Interviewer: The target is a bacterial ribbon-helix-helix CopG domain-containing protein: MMAMMEGRCYERHDFQVLVLQEFGKRRPRSPEETKRLQEEYLRLLEEIPRMWEEFVEKHKNIYERFGYLDVVVHDDLRVERKKLQRGRPKEEKSKSYRITVRLDDELYELLQKYCQTKNMSESEAVRQLISELKWKRF

The starting antibody Fv, numbered sequentially along each chain, is: VH: QVQLQESGPGLVKPSQTLSLTCSFSGFSLSTNKFGAGWIRQPSGKGLEWLAHIFWNGITYYNPSLKSRLTISKDTSKNQVSLKITSVTAADTAVYFCARILPISQGFASWGQGTLVTVSS VL: DIQMTQSTSSLSASVGDRVTITCRASQSIDDRLNWYQQKPGKAVKLLIYWASLLQSGVPSRFSGSGSGTDYTLTISSLQQEDFATYFCQQFENLPLTFGQGTKLEIK

Predicted structure:
Amino acid sequence: MMAMMEGRCYERHDFQVLVLQEFGKRRPRSPEETKRLQEEYLRLLEEIPRMWEEFVEKHKNIYERFGYLDVVVHDDLRVERKKLQRGRPKEEKSKSYRITVRLDDELYELLQKYCQTKNMSESEAVRQLISELKWKRF
Amino acid sequence: QVQLQESGPGLVKPSQTLSLTCSFSGFSLSTNKFGAGWIRQPSGKGLEWLAHIFWNGITYYNPSLKSRLTISKDTSKNQVSLKITSVTAADTAVYFCARILPISQGFASWGQGTLVTVSS
Amino acid sequence: DIQMTQSTSSLSASVGDRVTITCRASQSIDDRLNWYQQKPGKAVKLLIYWASLLQSGVPSRFSGSGSGTDYTLTISSLQQEDFATYFCQQFENLPLTFGQGTKLEIK
Repeated sequence: MMAMMEGRCYERHDFQVLVLQEFGKRRPRSPEETKRLQEEYLRLLEEIPRMWEEFVEKHKNIYERFGYLDVVVHDDLRVERKKLQRGRPKEEKSKSYRITVRLDDELYELLQKYCQTKNMSESEAVRQLISELKWKRF
Repeated sequence: QVQLQESGPGLVKPSQTLSLTCSFSGFSLSTNKFGAGWIRQPSGKGLEWLAHIFWNGITYYNPSLKSRLTISKDTSKNQVSLKITSVTAADTAVYFCARILPISQGFASWGQGTLVTVSS
Repeated sequence: DIQMTQSTSSLSASVGDRVTITCRASQSIDDRLNWYQQKPGKAVKLLIYWASLLQSGVPSRFSGSGSGTDYTLTISSLQQEDFATYFCQQFENLPLTFGQGTKLEIK
């Protein structure tokens, strides 16, 4: 029974790693074979962006819903989607940025009162208050 | 003929950031499509792999040091660089850069190494 | 992490001798092993890759063999220039790891 490389791919990098891991099972038997495999490897690296784009397009609805594709890579480097993709759908919005601020006692107590009144974490409260800026005139 | 030359500070004080640069001659990182990485050797000790980067930007880090390491490439200067933050005496070593080829998974060409001493 | 053990730290031999240096991996590495030669003050040199393949420009007196967890580097007829430290290195898993080295001293 041949083992196939399987993995969850959020972006091209994940896909590239998985495909290259499958290719890496090939082992050279001679210096001439080493050269041939290296040329094949370089060609594969050039093709991977197109392979990923085509794969995402083929499974567009699933990728848009989950933010990832569960991929199976075969020993001949054919790729297919795992038939039963399980897992958590993509969160609606990414939280990519961190800020750090110091608050004096007055501001901190106001934040705490707001959090208690609204039953929110400090992070939730700050995000909500910032989102309310879209209603304010600058 | 491929040649690699390390460049580093020689002496670094504890808690500072160590910056290393590897310059290639005789071939181009992007045109020849290879990887480059860093290996260090404390005095009288074995070799420790730190990180490597391929021409296409794929990077690999030693997990035990990953939080302190940044490897990068500058294709226009034909260079690969490594930064190690928050250094201690344990980071005193000879630092080698080396060219790595994908299929052989070996470091086929090495520089002569540059000594970095971490001392107050 | 895969630990690479070279049980012999130092080895003495005479010019013309057949020398073997051993390396053991803490788990199977499926021939994903390289051998290097290091001389003081010199660039490290790749000798053998994929356990048994000879790197370009390396003399044919060097050879590699082994499988699974146990690997050997053989020098069939030791030369004066072979006085060096020899390291194995696995590439089955990250981090890439090296043996601690075997120093070959010529009698």

Where do they meet?

Designer: On a helical surface spanning target H13 to L45, interrupted by a loop from R26 to S30. The heavy chain mainly covers the helices, and the light chain the loop. Every structure and effect here comes from a prediction model's assessment of the interface, with nothing measured in a lab.

Interviewer: What happens with heavy-chain I58T and P102V plus light-chain R32Y and W50F?

Designer: This candidate is predicted to diminish binding greatly, and it cannot be placed reliably. Originally, heavy-chain I58 and P102 meet target H13 and Y41 respectively, and light-chain W50 lies against target R27 and P28. Disturbing that packing may be the cause, but no replacement is isolated.

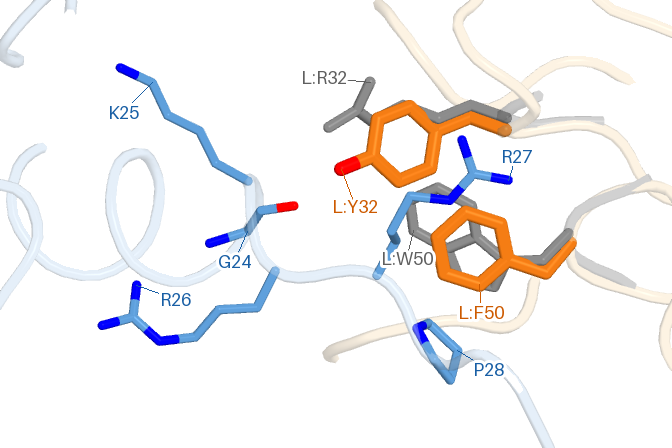
Light-chain W50F and R32Y are overlaid on the earlier pose near target G24 to P28, with old side chains gray, new ones orange and target residues blue. Each close-up shows one of several predicted models, with close polar atoms joined by dashes; some don't hold up in repeat predictions, and the text doesn't count them.

Interviewer: And light-chain D31E?

Designer: Predicted binding is about the same, so aspartate stays. It forms a salt bridge with target R27, whereas the longer glutamate only grazes that arginine, suggesting this bridge is dispensable.

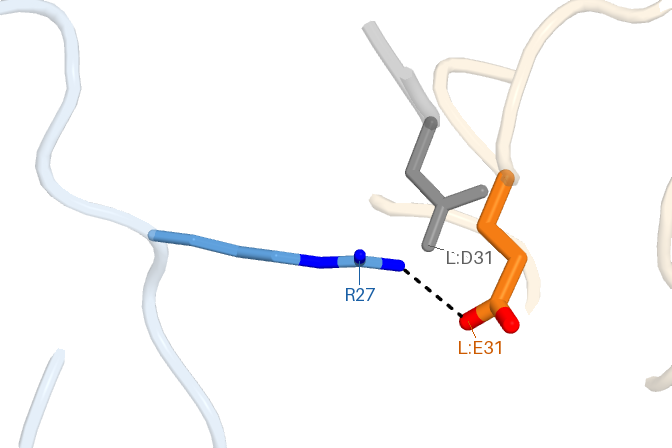
Light-chain D31E is shown beside target R27.

Interviewer: What about heavy-chain I103Q, in CDR-H3?

Designer: It is predicted to diminish binding. Isoleucine nestles among target F23, P28, L37 and Q38, while the glutamine candidate has no dependable placement. A polar amide probably suits this largely hydrophobic pocket poorly.

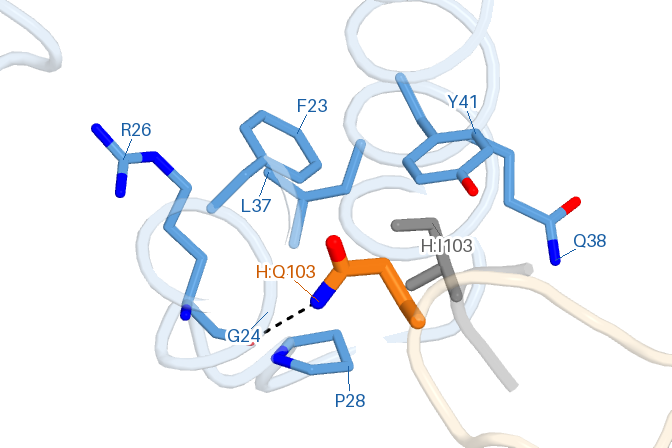
Heavy-chain I103Q is shown with target F23, P28, L37 and Q38.

Interviewer: And heavy-chain N56D, in CDR-H2?

Designer: That is predicted to boost binding, giving the best design so far. Asparagine brushes target Q16; aspartate brushes target H13, Q16 and L20. The antibody shifts, bringing heavy-chain I103 against target T34 and breaking the salt bridge from heavy-chain K33 to target E46. The aspartate's faint contacts do not themselves explain the gain.

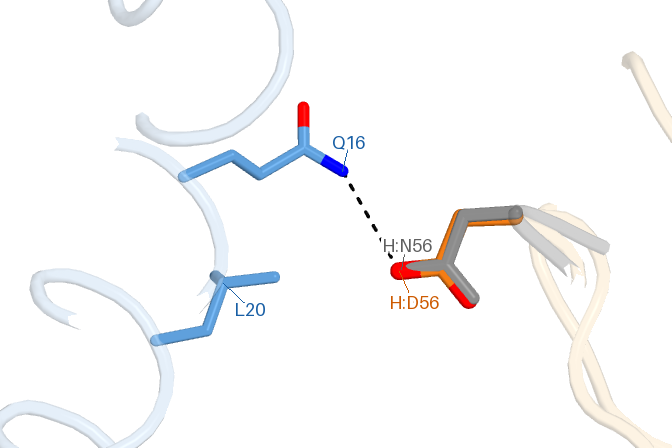
Heavy-chain N56D appears near target Q16 and L20, with the old binder overlaid on the new pose.

Interviewer: Building on that, what does heavy-chain L101N do?

Designer: It leaves predicted binding essentially unchanged and is set aside. This CDR-H3 leucine has no lasting contact, while asparagine hydrogen-bonds to target Q38. Heavy-chain W55 also gains a hydrogen bond to target Y41. These bonds may only repay the cost of taking polar groups out of water.

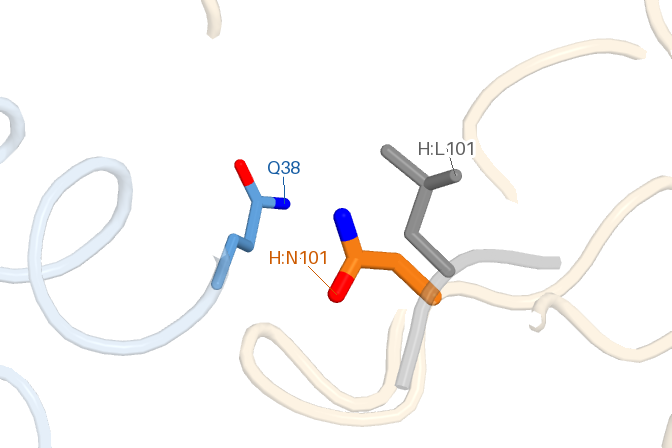
Heavy-chain L101N is shown beside target Q38.

Interviewer: How about heavy-chain I58F with light-chain L53K and L94F?

Designer: Together they are predicted to diminish binding sharply, leaving the pose uncertain. Beforehand, light-chain L53 rests along target P28, R29 and S30, heavy-chain I58 skims target V17, and light-chain L94 has no regular partner. Lysine near an arginine-rich loop could be repelled, though either phenylalanine might also contribute.

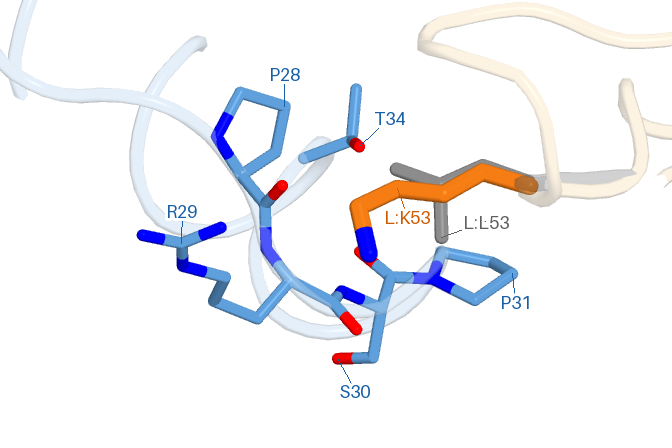
Light-chain L53K is overlaid on the earlier pose near target P28, R29 and S30.

Interviewer: And heavy-chain P102S with light-chain D31Y and L53Q?

Designer: Predicted binding diminishes greatly, and no trustworthy pose emerges. The candidate gives up a rigid proline against target Y41, a charge paired with target R27 and a leucine along the target loop. Their separate costs are unknown.

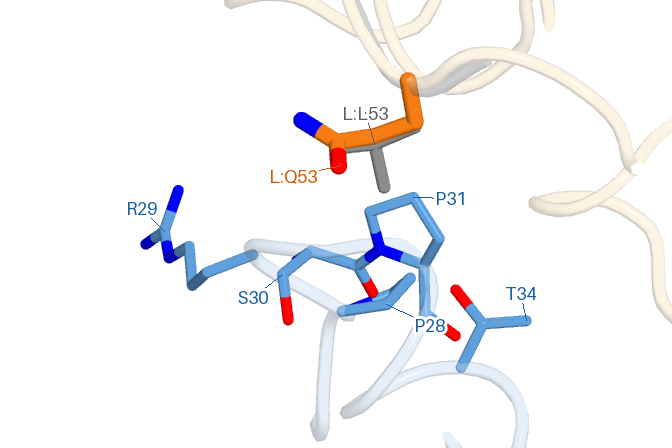
Light-chain L53Q is overlaid on the earlier pose beside target P28 to P31 and T34.

Interviewer: What follows from heavy-chain K33L, W55T and Q105W with light-chain E92N?

Designer: They are predicted to boost binding, and all four enter the best design so far. In CDR-H1, heavy-chain L33 keeps lysine's contacts with target L42 and L45 and adds Y41, plausibly suiting that hydrophobic face. Heavy-chain W105 lies against target G24 and hydrogen-bonds to its backbone, where glutamine has no steady partner. Heavy-chain T55 loses tryptophan's contact with target L45, and light-chain position 92 remains unengaged.

As the pose moves, the backbone of heavy-chain P102 gains a hydrogen bond to target Q38, while heavy-chain I103 leaves target T34. The credit belongs to the group.

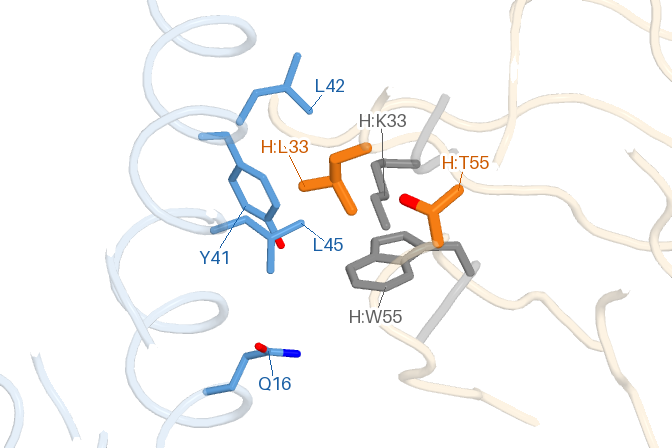
Heavy-chain K33L and W55T are shown with target Q16, Y41, L42 and L45.

Interviewer: What about heavy-chain L101N together with light-chain D31W and S52D?

Designer: A boost in binding is predicted, making this the best design so far. Light-chain W31 keeps contact with target R27 but forfeits the salt bridge, and light-chain D52 supplies one where serine has no stable contact. An aromatic face and a carboxylate may hold the arginine in complementary ways.

Heavy-chain L101, which by now rests against target Q38, becomes an asparagine that only grazes it. The pose also shifts, removing the contacts of heavy-chain L33 with target L45 and heavy-chain I103 with target F23, along with the backbone bond to target Q38. Since heavy-chain L101N alone is neutral in an earlier design, the light-chain pair seems the likelier source of the gain.

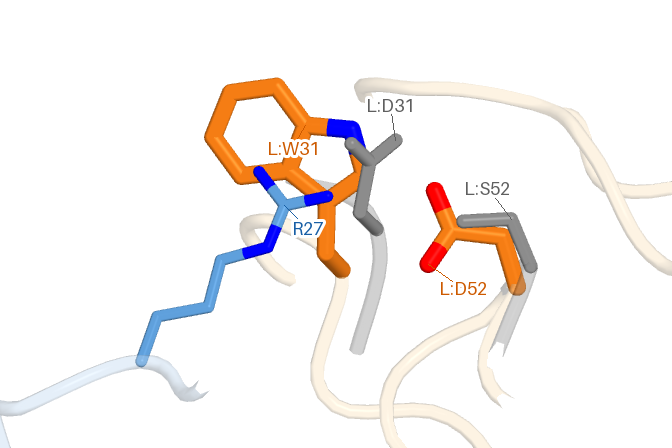
Light-chain D31W and S52D are shown around target R27.

Interviewer: And heavy-chain L33M?

Designer: Expected binding holds level, so leucine stays. Methionine retains target Q38 and L42 but loses Y41, suggesting some tolerance for a flexible hydrophobic side chain.

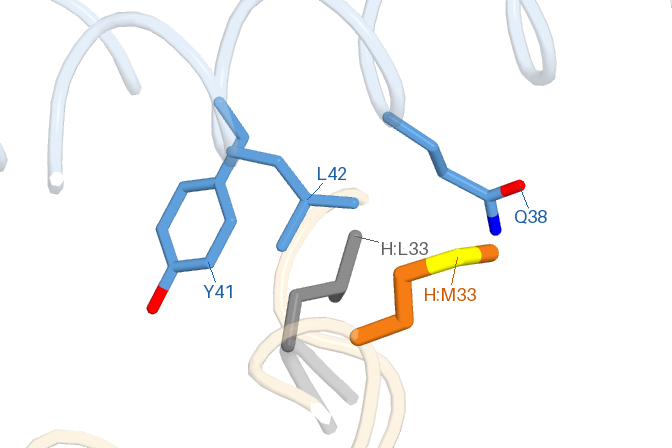
Heavy-chain L33M is shown with target Q38, Y41 and L42.

Interviewer: How do heavy-chain L33F and I103T fare with light-chain L53V?

Designer: They are predicted to diminish binding severely. Heavy-chain F33 loses target Q38 and Y41 and scarcely reaches L42. Heavy-chain T103 keeps target L37 but loses P28 and Q38, and light-chain V53 also loses target P28. Packing thins at all three positions, which probably explains the drop.

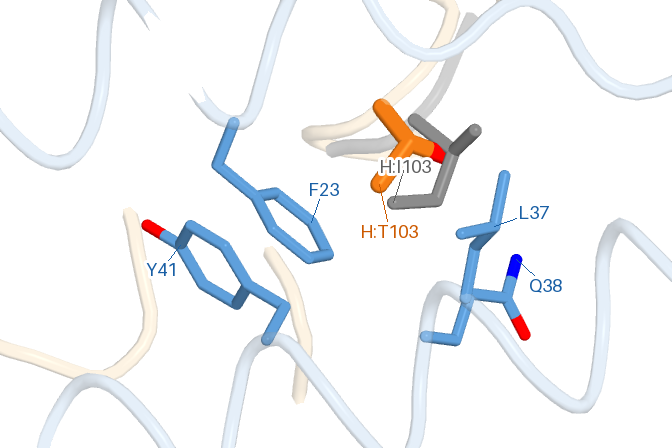
Heavy-chain I103T appears near target F23, L37, Q38 and Y41, with the old binder overlaid on the new pose.

Interviewer: What does heavy-chain I103F do alone?

Designer: It diminishes predicted binding. Phenylalanine keeps target P28, L37 and Q38 and adds F23, R26 and Y41, but the antibody moves. Heavy-chain I58 leaves target V17, and light-chain Y49 loses its hydrogen bond to target T34. New contacts from heavy-chain Y60 to target H13 and light-chain R32 to the target G24 backbone apparently do not compensate. The ring may be too bulky to fit without disturbing the rest.

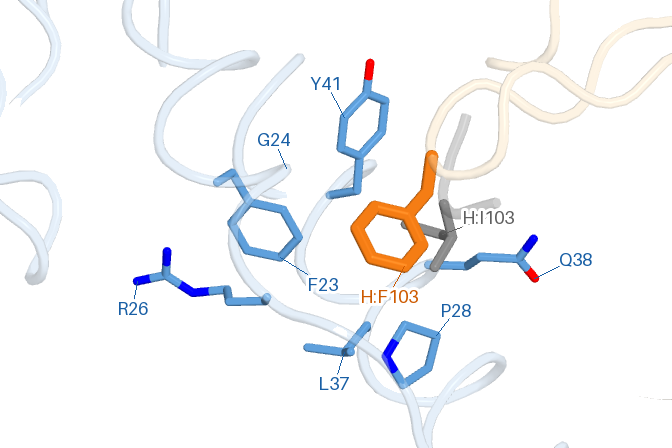
Heavy-chain I103F is shown among target F23, R26, P28, L37, Q38 and Y41.

Interviewer: And heavy-chain I103V with light-chain R32W, W50Q and L53F?

Designer: Binding is predicted to diminish greatly, with no reliable placement. Heavy-chain I103 and light-chain W50 and L53 all converge on target P28, while light-chain R32 just brushes target K25. Reshaping the enclosure around that proline may be too disruptive.

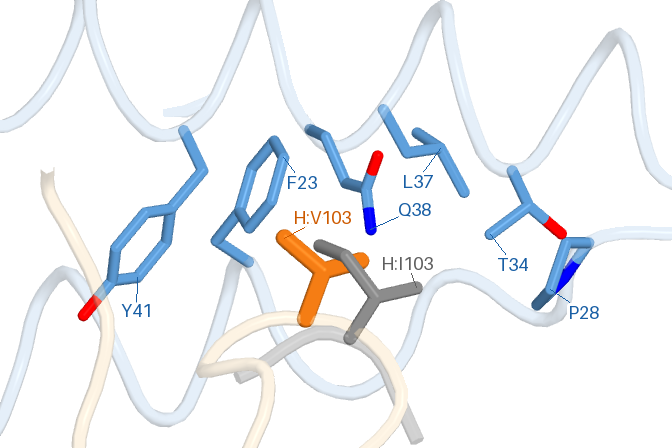
Heavy-chain I103V is overlaid on the earlier pose near target F23, P28, L37 and Q38.

Interviewer: What about heavy-chain I58R and I103F with light-chain W31N and D52S?

Designer: This candidate is predicted to diminish binding. Heavy-chain R58 trades target H13 and V17 for L20 and Q21, and heavy-chain F103 trades target P28 for F23 and Y41. In the shifted pose, heavy-chain D56 rearranges its bonding to target Q16 and reaches target L20 and Y41. Light-chain N31 hardly meets target R27, and light-chain S52 loses the salt bridge. Releasing that arginine may contribute, although heavy-chain I103F is unfavorable even alone.

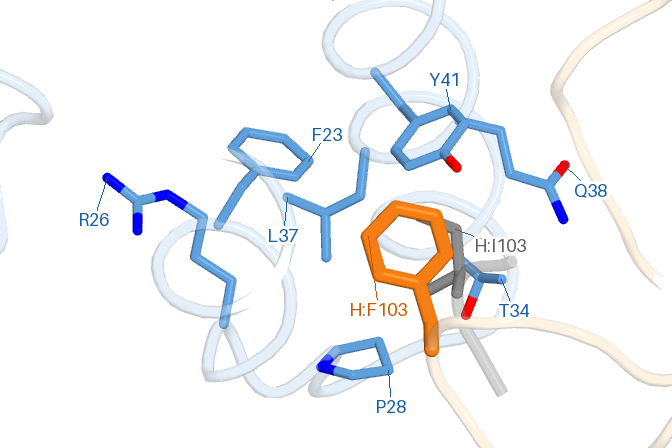
Heavy-chain I103F is shown with target F23, P28, T34, L37, Q38 and Y41.

Interviewer: And heavy-chain I58N, N101W and P102L with light-chain W31N?

Designer: Predicted binding diminishes steeply, and the new contacts cannot be assigned. The replaced heavy-chain residues meet target H13, V17 and Y41 and graze Q38, while light-chain W31 covers target R27. Lost hydrophobic surface or a crowded CDR-H3 could be responsible.

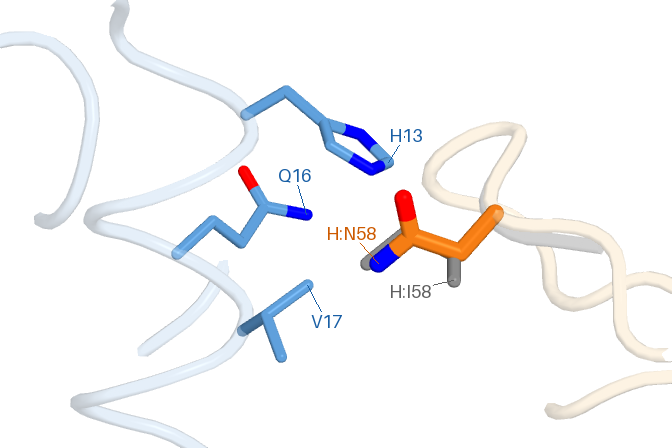
Heavy-chain I58N is overlaid on the earlier pose near target H13, Q16 and V17.

Interviewer: Which design is best overall?

Designer: The one carrying heavy-chain K33L, W55T, N56D, L101N and Q105W with light-chain D31W, S52D and E92N. Together these are predicted to boost binding greatly over the start, with moderate confidence in the interface. Its sequence is: VH: QVQLQESGPGLVKPSQTLSLTCSFSGFSLSTNLFGAGWIRQPSGKGLEWLAHIFTDGITYYNPSLKSRLTISKDTSKNQVSLKITSVTAADTAVYFCARINPISWGFASWGQGTLVTVSS VL: DIQMTQSTSSLSASVGDRVTITCRASQSIDWRLNWYQQKPGKAVKLLIYWADLLQSGVPSRFSGSGSGTDYTLTISSLQQEDFATYFCQQFNNLPLTFGQGTKLEIK

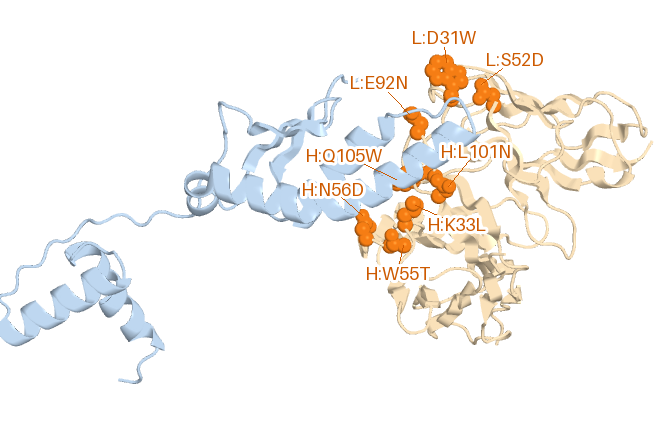
The final complex shows the target in pale blue, the binder in pale orange and side chains differing from the start as orange spheres.

Interviewer: What does this target want from a binder?

Designer: The predictions favor medium-sized hydrophobic side chains on its helices: heavy-chain L33 against target Q38, Y41 and L42, heavy-chain I58 against target H13 and V17, and heavy-chain P102 against target Y41. Heavy-chain I103 suits the pocket at target P28, L37 and Q38.

Along the loop, they favor aromatic light-chain W31 and W50 and acidic D52 around target R27, with light-chain L53 across target P28 to S30. Hydrogen bonds join heavy-chain D56 to target Q16 and light-chain Y49 to target T34.

They argue against a polar or bulky aromatic residue at heavy-chain 103. Replacing heavy-chain I58 or P102, or light-chain W50 or L53, also looks risky, though that evidence comes only from combined replacements.